# Minibinder mutants against a Halobacterium FMN-binding domain protein

Target sequence: MSSDAPDDQPPADAGVRMTTTQVVAYLRRAGDGVLSLAGAPPLSVPMSFGVTDGPRLVFQCLFGPDSEKATRLSETDSASLVCYDRASPDDWASVVVTGEMAAVEHDAERQAAFAEHADTVSMNVFEEAAAELSVQWYELTPDSMSGRAGGHWTPPTTDDNG

Starting binder sequence: SERERAIREYERELEELKRRFRELQERLRRTPPGSPEAARIKKQLRLTSNAIADVVSMIEKLRESPN

Predicted starting complex, target first:
Amino acid sequence: MSSDAPDDQPPADAGVRMTTTQVVAYLRRAGDGVLSLAGAPPLSVPMSFGVTDGPRLVFQCLFGPDSEKATRLSETDSASLVCYDRASPDDWASVVVTGEMAAVEHDAERQAAFAEHADTVSMNVFEEAAAELSVQWYELTPDSMSGRAGGHWTPPTTDDNG
Amino acid sequence: SERERAIREYERELEELKRRFRELQERLRRTPPGSPEAARIKKQLRLTSNAIADVVSMIEKLRESPN
């Protein structure tokens, strides 16, 4: 096998790296992604989220009885989140965030971030009575964020008035 | 008790909010994607989701509060 020693540059077909500003704007527009919680095997669940100014990702977690998500969140704080979309071979985007999940207090900032950014279209509204439901807010504090996009992908607007 | 009455009131509100959330999802299913009406319904879903979470949290607090 012929050995190349290429620089740290990715292959030409790997797309273009997003700036941090573009990653945060992408997350704010998406408001939904797949959260993976560490374990053997890892647990991956679709989650709606908001984004604070930090940025930190905030999750409104409603738990029904025997929630696997609640159990795993009690066992680990190590997590990743992926958002992606693909409209065509050249028009695609993918963002990965890794970091730590923590239970947090319900407060106005987190509630507003969730209301502003979260995509709740497919959120499950539990049939269980209130006595069987609980709510816990969680926050993912990023250790790293990265994003890549195809050459024809259009970045989200950043609310610049210009 | 007064606390128990408050809990029952919130439980009724929760069931109304769940019903509203499901109705909004059903309306969205029949609405053209990307339309202004779809955007409005999505906003209502987010606000209703926060209201549900608030009511669940309030019930939890009332059940765990000392007398």
């Amino acid at each position: 096998m012929s050995s190349d020693a290429p620089d740290d540059q990715p292959p030409a077909d790997a797309g273009v790296r997003m700036t941090t500003t573009q990653v945060v704007a992408y997350l704010r527009r998406a408001g939904d992604g797949v959260l993976s919680l560490a374990g053997a095997p890892p647990l991956s669940v679709p989650m709606s989220f908001g984004v604070t100014d930090g940025p930190r990702l905030v999750f409104q977690c409603l738990f029904g009885p025997d929630s696997e998500k609640a159990t795993r969140l009690s066992e680990t704080d190590s997590a990743s989140l992926v958002c992606y979309d693909r409209a065509s071979p050249d028009d695609w985007a993918s963002v990965v965030v890794t970091g730590e999940m923590a239970a947090v207090e319900h407060d106005a900032e987190r509630q507003a971030a969730f209301a502003e950014h979260a995509d709740t279209v497919s959120m499950n509204v539990f049939e269980e009575a209130a006595a069987e439901l609980s709510v816990q807010w969680y926050e993912l504090t990023p250790d790293s964020m990265s994003g890549r996009a195809g050459g024809h992908w259009t970045p989200p607007t950043t609310d610049d008035n210009g | 008790s007064e606390r128990e009455r408050a809990i029952r009131e919130y439980e009724r509100e929760l069931e109304e909010l769940k019903r509203r959330f499901r109705e909004l999802q059903e309306r969205l299913r029949r609405t053209p994607p990307g339309s202004p009406e779809a955007a409005r319904i999505k906003k209502q879903l987010r606000l209703t989701s926060n209201a549900i979470a608030d009511v669940v949290s309030m019930i939890e607090k009332l059940r765990e509060s000392p007398n």

Every structure here, and every gain, loss or lack of change in binding, is computed rather than measured.

## The surface around target Q60 and T120

The first mutant carries N50F. In the starting design, which is the initial baseline, binder N50 on helix 2 hydrogen-bonds to target Q60 and the backbone of target Q111. What N50F produces is weaker predicted binding. The mutant cannot be placed on the target with confidence, but a likely cause is that phenylalanine adds bulk and cannot make the amide's hydrogen bonds.

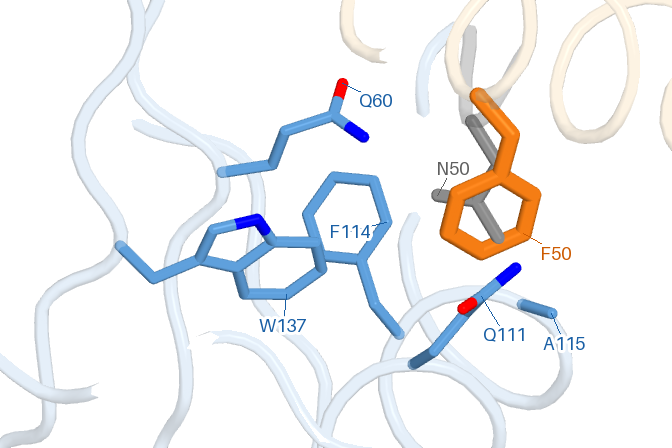
Binder N50F, with the old side chain in gray, the new one in orange, and target Q60, Q111, F114, A115 and W137 in blue. In every panel, a dashed line is a polar contact in that particular model; the text goes by what most predictions agree on, which may be fewer bonds.

The next mutant combines F21Y, Q25E and S49N. On binder helix 1, F21 rests against target T120, M123 and V125, while Q25 hydrogen-bonds to the target backbone at V121 and M123. Binder S49, on helix 2, hydrogen-bonds to target Q60. As for this combination, it is predicted to bind more loosely than the baseline. No reliable pose emerges. Glutamate may miss glutamine's ability to donate hydrogen bonds, though the three effects cannot be separated.

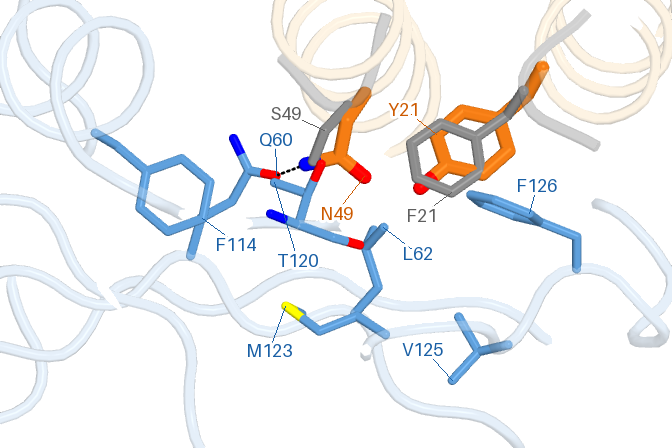
Binder S49N and F21Y near target Q60, T120, M123 and V125.

R46E reverses a charge on helix 2, where binder R46 hydrogen-bonds to the backbone of target A115 and lies against A115 and A118. The binder bearing R46E falls far short of the baseline in the predictions, and its placement is uncertain. A negative charge may be unwelcome so close to the target's acidic E116 and D119.

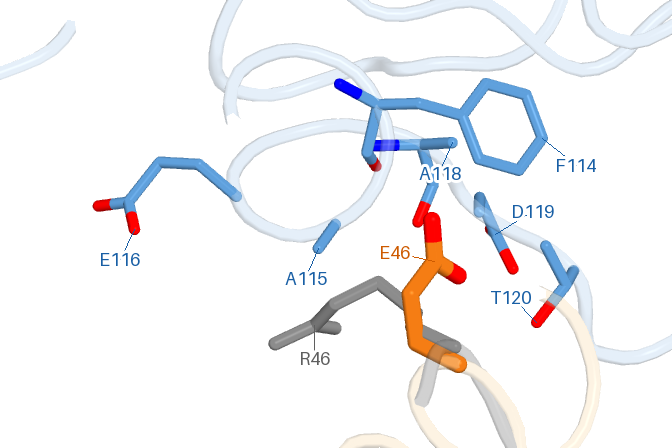
Binder R46E, overlaid on the baseline pose, near target A115, E116, A118 and D119.

F21L replaces the binder ring that covers target T120, M123 and V125 with a smaller aliphatic group. Once this mutation is made, binding is expected to drop sharply relative to the baseline. There is no dependable model of the new contacts. Leucine is also hydrophobic, so this target loop probably needs the size and flat shape of phenylalanine as well.

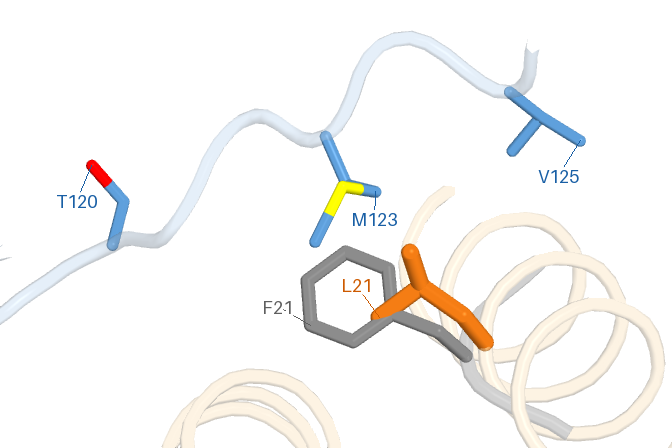
Binder F21L with target T120, M123 and V125.

## The target strand at S134 and V135

V56M lengthens a binder side chain on helix 2 that sits against target L62, L133, S134 and V135. The computed estimate is that V56M strengthens binding, and this mutant becomes the baseline. M56 touches the same residues as the valine, and its flexibility may let it fit them more closely. Elsewhere, binder R22 gains a hydrogen bond to the backbone of target F126 and binder I52 meets target V125, so a small shift in seating may also contribute.

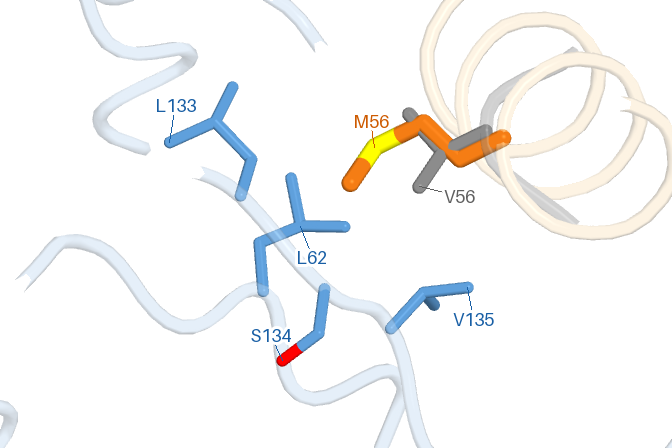
Binder V56M with target L62, L133, S134 and V135.

## The target loop from V121 to E128

K42R keeps the positive charge at a helix 2 position where the binder's lysine leans on target V121. What K42R produces is much weaker predicted binding, with no well-defined complex. Charge alone is apparently not enough here, and arginine's broad, flat end may fit less well than the slender lysine.

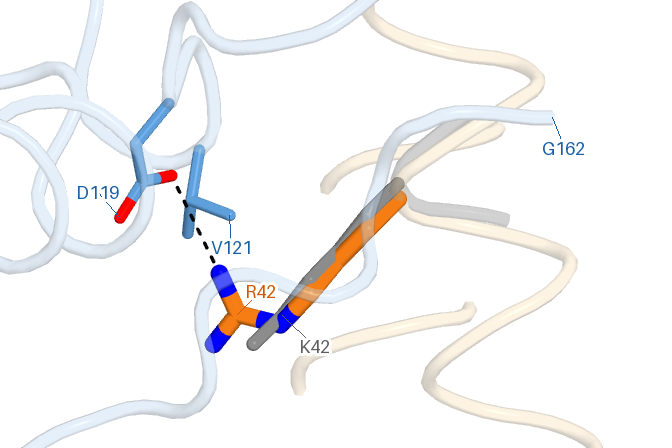
Binder K42R with target D119, V121 and G162.

K42A cuts the same lysine, beside target V121, back to a methyl group. As for this mutant, it is predicted to hold the target far more loosely than the baseline does. Its pose is also unresolved. Taken together, the two substitutions suggest that lysine's hydrocarbon stem has a reach and shape that suit V121.

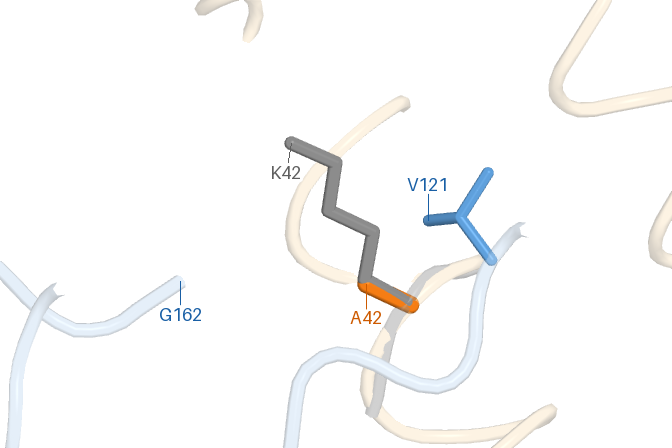
Binder K42A, overlaid on the baseline pose, with target V121 and G162.

K18E, F21M and K42L come together. Binder K18, on helix 1, touches target V125 and hydrogen-bonds to the backbone of F126 and E128. Binder F21 covers target T120, M123 and V125, and binder K42 meets target V121. The binder bearing these mutations underperforms the baseline by a wide computed margin and has no trustworthy pose. Glutamate cannot donate lysine's hydrogen bonds and may be repelled by target E127 and E128, but positions 21 and 42 are each sensitive on their own.

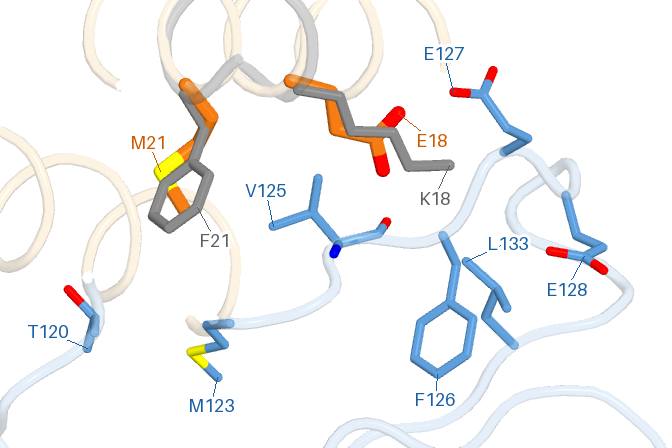
Binder K18E and F21M, overlaid on the baseline pose, near target T120, M123 and V125 through E128.

Another mutant joins E11N, K42R and S49L. Binder E11, on helix 1, only grazes target A130, while binder K42 contacts target V121 and binder S49 hydrogen-bonds to target Q60. With these mutations in place, binding is expected to decrease steeply. The new contacts are uncertain. K42R causes a large loss by itself, so the result says little about the other two.

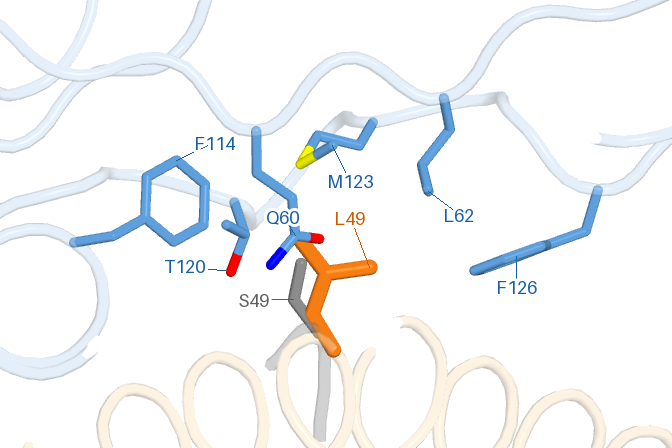
Binder S49L near target Q60, L62, F114 and M123.

Q25H, L45M and I52L alter both helices. Binder Q25 hydrogen-bonds to the target backbone at V121 and M123, and binder L45 and I52 rest on target V121 and V125, respectively. The prediction is that this set greatly weakens binding. No clear binding mode is found. The loop may demand particular side-chain shapes, although the loss cannot be assigned to any one mutation.

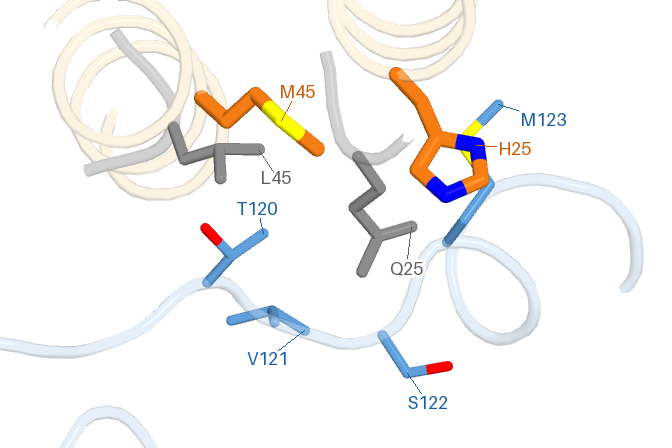
Binder Q25H and L45M with target T120, V121, S122 and M123.

R22Y is combined with L45I and I52T. Binder R22, on helix 1, forms a salt bridge with target E127, hydrogen-bonds to the backbone of F126 and touches V125. Binder L45 and I52 make hydrophobic contact with target V121 and V125. What these mutations produce is far weaker modelled binding, without a reliable pose. Removal of the salt bridge and poorer packing by the β-branched replacements are both plausible causes.

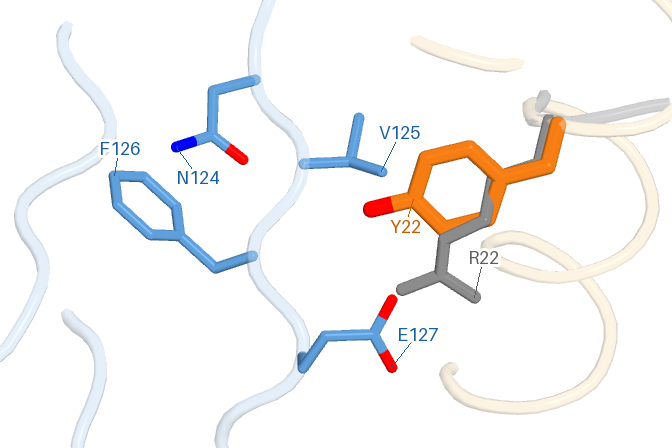
Binder R22Y, overlaid on the baseline pose, with target N124, V125, F126 and E127.

## Target A115 and the stretch from A131 to V135

The next mutant carries L28V, R46K and L47W. Binder L28, on helix 1, touches target V121. Binder R46 lies along target A115, E116 and A118 and hydrogen-bonds to the A115 backbone, while binder L47 just brushes A115. As for this trio, it is predicted to bind much more loosely, and its position on the target is unclear. Valine may be too short, tryptophan too bulky or lysine a poor substitute for arginine, and none is tested alone.

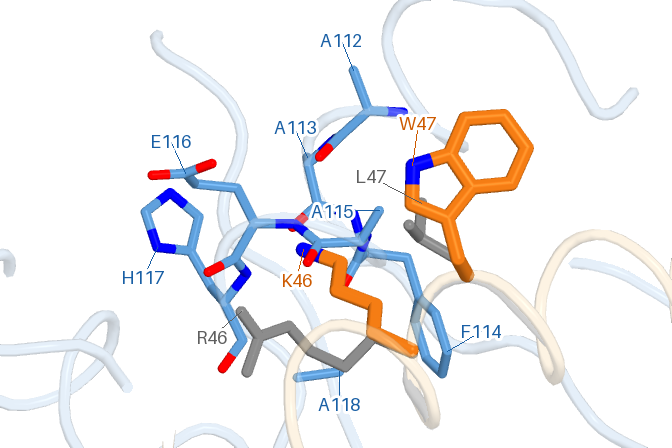
Binder R46K and L47W, overlaid on the baseline pose, with target A112 through A118.

L28G, E60Q and R63L are made together. Binder L28 contacts target V121. Late in helix 2, binder E60 touches target S134 and hydrogen-bonds to the V135 backbone, and binder R63 rests on target A131. The binder bearing this set does far worse than the baseline in the predictions and yields no convincing complex. Glycine is a reasonable suspect, since it removes a packing side chain and tends to destabilize helices, but its effect is not isolated.

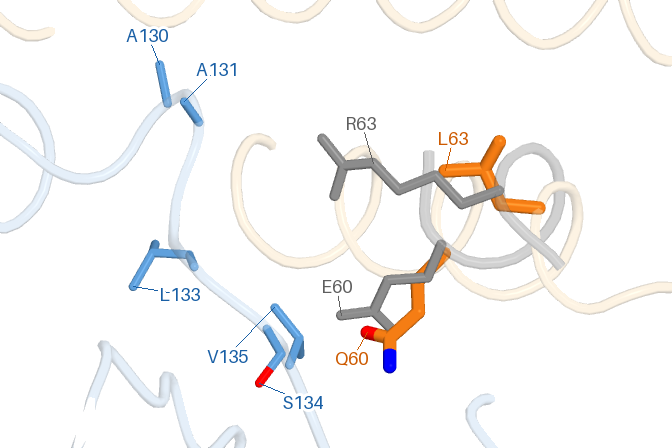
Binder E60Q and R63L with target A130, A131, L133, S134 and V135.

R46L puts a branched hydrophobic group in place of the binder arginine that contacts target A115, E116 and A118. Once leucine is there, binding is expected to fall far below the baseline. The pose is not dependable. Leucine gives up the hydrogen bond to the target backbone while remaining bulky, which may suit this partly polar surface poorly.

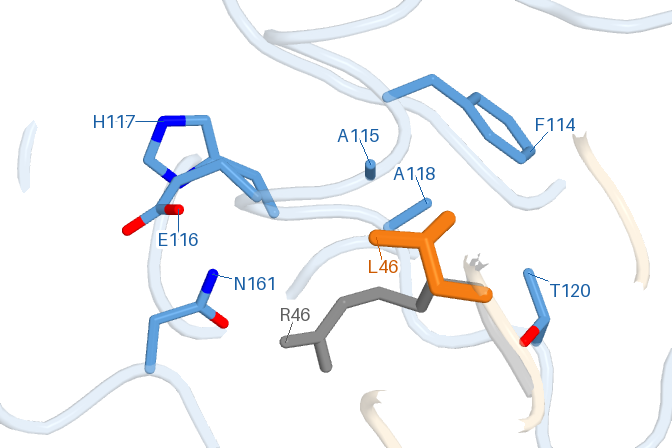
Binder R46L, overlaid on the baseline pose, near target A115, E116, A118 and T120.

R46A is combined with M56V and E60Q. These change the binder's arginine beside target A115, E116 and A118, its methionine on target L62 and L133 through V135, and its glutamate at target S134 and V135. The computed estimate is that the combination strengthens binding. It becomes the baseline, with valine restored at position 56.

Binder A46 still touches target A115, and binder V56 and Q60 keep their predecessors' contacts. Binder L47 and N50 gain packing against target A115 and Q111, respectively, while the R22 and I52 contacts that arrived with V56M disappear. Alanine may let helix 2 settle closer than glutamate, lysine or leucine would, making up for the lost arginine hydrogen bond. The gain, however, can only be credited to the whole set.

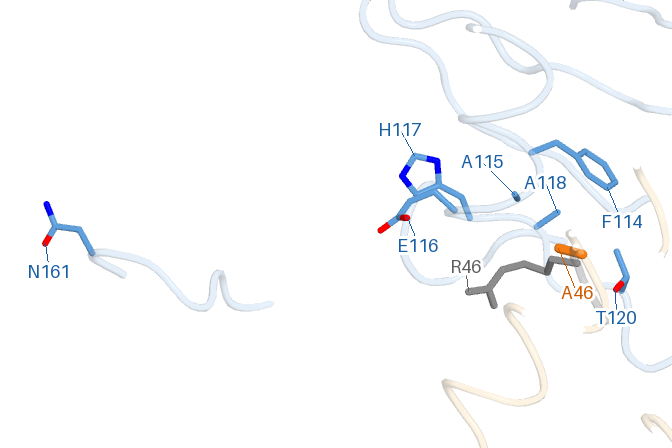
Binder R46A near target F114, A115, E116, A118 and T120.

## The inner and outer faces of the binder helices

S49M, S57I and I59V all lie on helix 2. Binder S49 hydrogen-bonds to target Q60 and touches M123, whereas binder S57 and I59 only skim target V135 and A130, respectively. What these mutations produce is tighter predicted binding, and all three pass into the baseline.

Binder M49 now lies against target M123 and V125, binder I57 against target H106 and V135, and binder V59 against target A130 and A131. Binder E11 also reaches target A129 and hydrogen-bonds to the backbone of A130 and A131, although binder F21 loses touch with target M123. Broader hydrophobic coverage probably outweighs the lost serine hydrogen bond, with each mutation's share unknown.

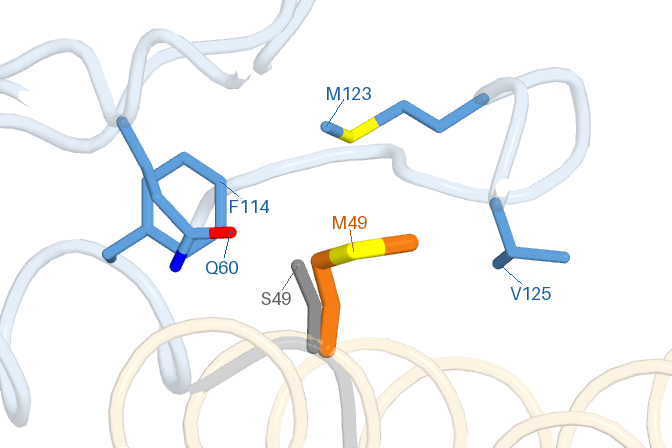
Binder S49M with target Q60, F114, M123 and V125.

Y10K on helix 1, with P36E and Q44M on helix 2, changes binder residues that have no lasting contact with the target. The binder bearing them is predicted to perform about like the baseline, and they are not carried forward. The new side chains also stay clear of the target, which probably explains the result. Binder Q60 loses its hydrogen bond to the backbone of target V135 at no evident cost.

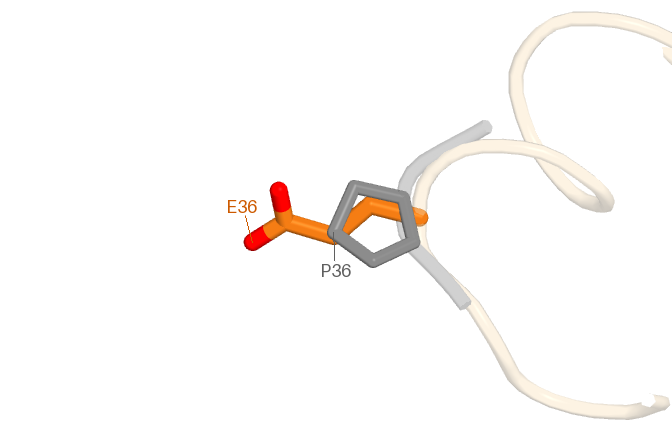
Binder P36E, with no target residue near enough to be drawn.

K18Y is combined with A53L and D54L. Binder K18 touches target V125 and hydrogen-bonds to the backbone of F126 and E128. On helix 2, binder A53 sits against target Q60 and V135, and binder D54 hydrogen-bonds to target Q111. The binder bearing these mutations falls far behind the baseline in predicted binding and cannot be positioned reliably. Lost hydrogen bonds at positions 18 and 54, or crowding at 53, could be responsible.

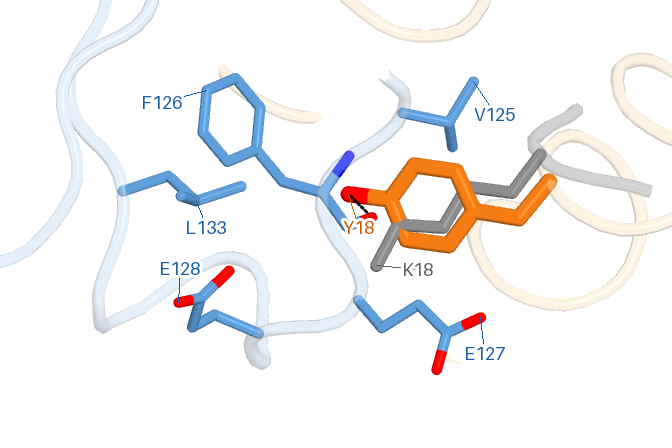
Binder K18Y with target V125, F126, E127, E128 and L133.

## The whole interface

The best design carries R46A, S49M, S57I, I59V and E60Q. It is predicted to bind far better than the starting design, and its interface is modelled with confidence.

Final binder sequence: SERERAIREYERELEELKRRFRELQERLRRTPPGSPEAARIKKQLALTMNAIADVVIMVQKLRESPN

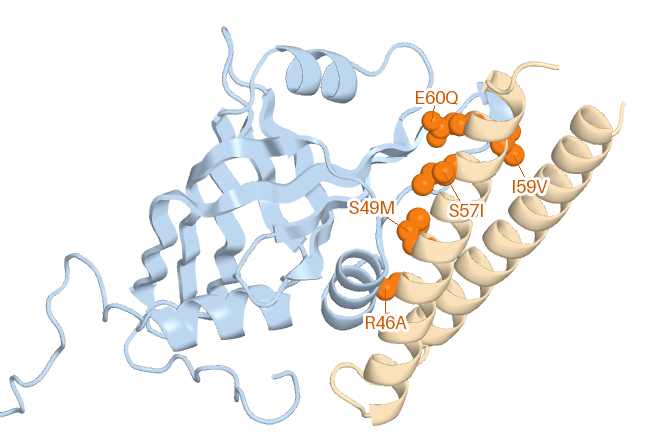
The final complex, with the target in pale blue, the binder in pale orange and side chains that differ from the start as orange spheres.

Along the target loop from T120 to E128, the predictions favor the binder's original side chains. The clearest cases are the F21 ring against target T120 and V125 and the K42 side chain against target V121, both tested by single mutations. Binder K18 and Q25 hydrogen-bond to the loop backbone, binder R22 pairs with target E127, and binder L28, L45 and I52 cover the loop's valines. Support for keeping these comes only from combined mutants.

Elsewhere on helix 2, the predictions favor small residues at binder positions 46 and 53, facing target A115 and Q60, and polar N50 and D54 for hydrogen bonds around target Q60 and Q111. They also favor hydrophobic M49, V56, I57 and V59 as a group, covering target M123, V125 and the surface from A130 to V135. In the final model, binder K43 adds a salt bridge to target E116, and binder E11 and Q60 hydrogen-bond to the target backbone.

The changes to avoid, by these predictions, are leucine at binder position 21, arginine or alanine at 42, glutamate or leucine at 46, and phenylalanine at 50. Added hydrophobic bulk appears to suit the former serines at 49 and 57, while the predictions disfavor the mutants that put it in place of K18, R22, N50 or D54.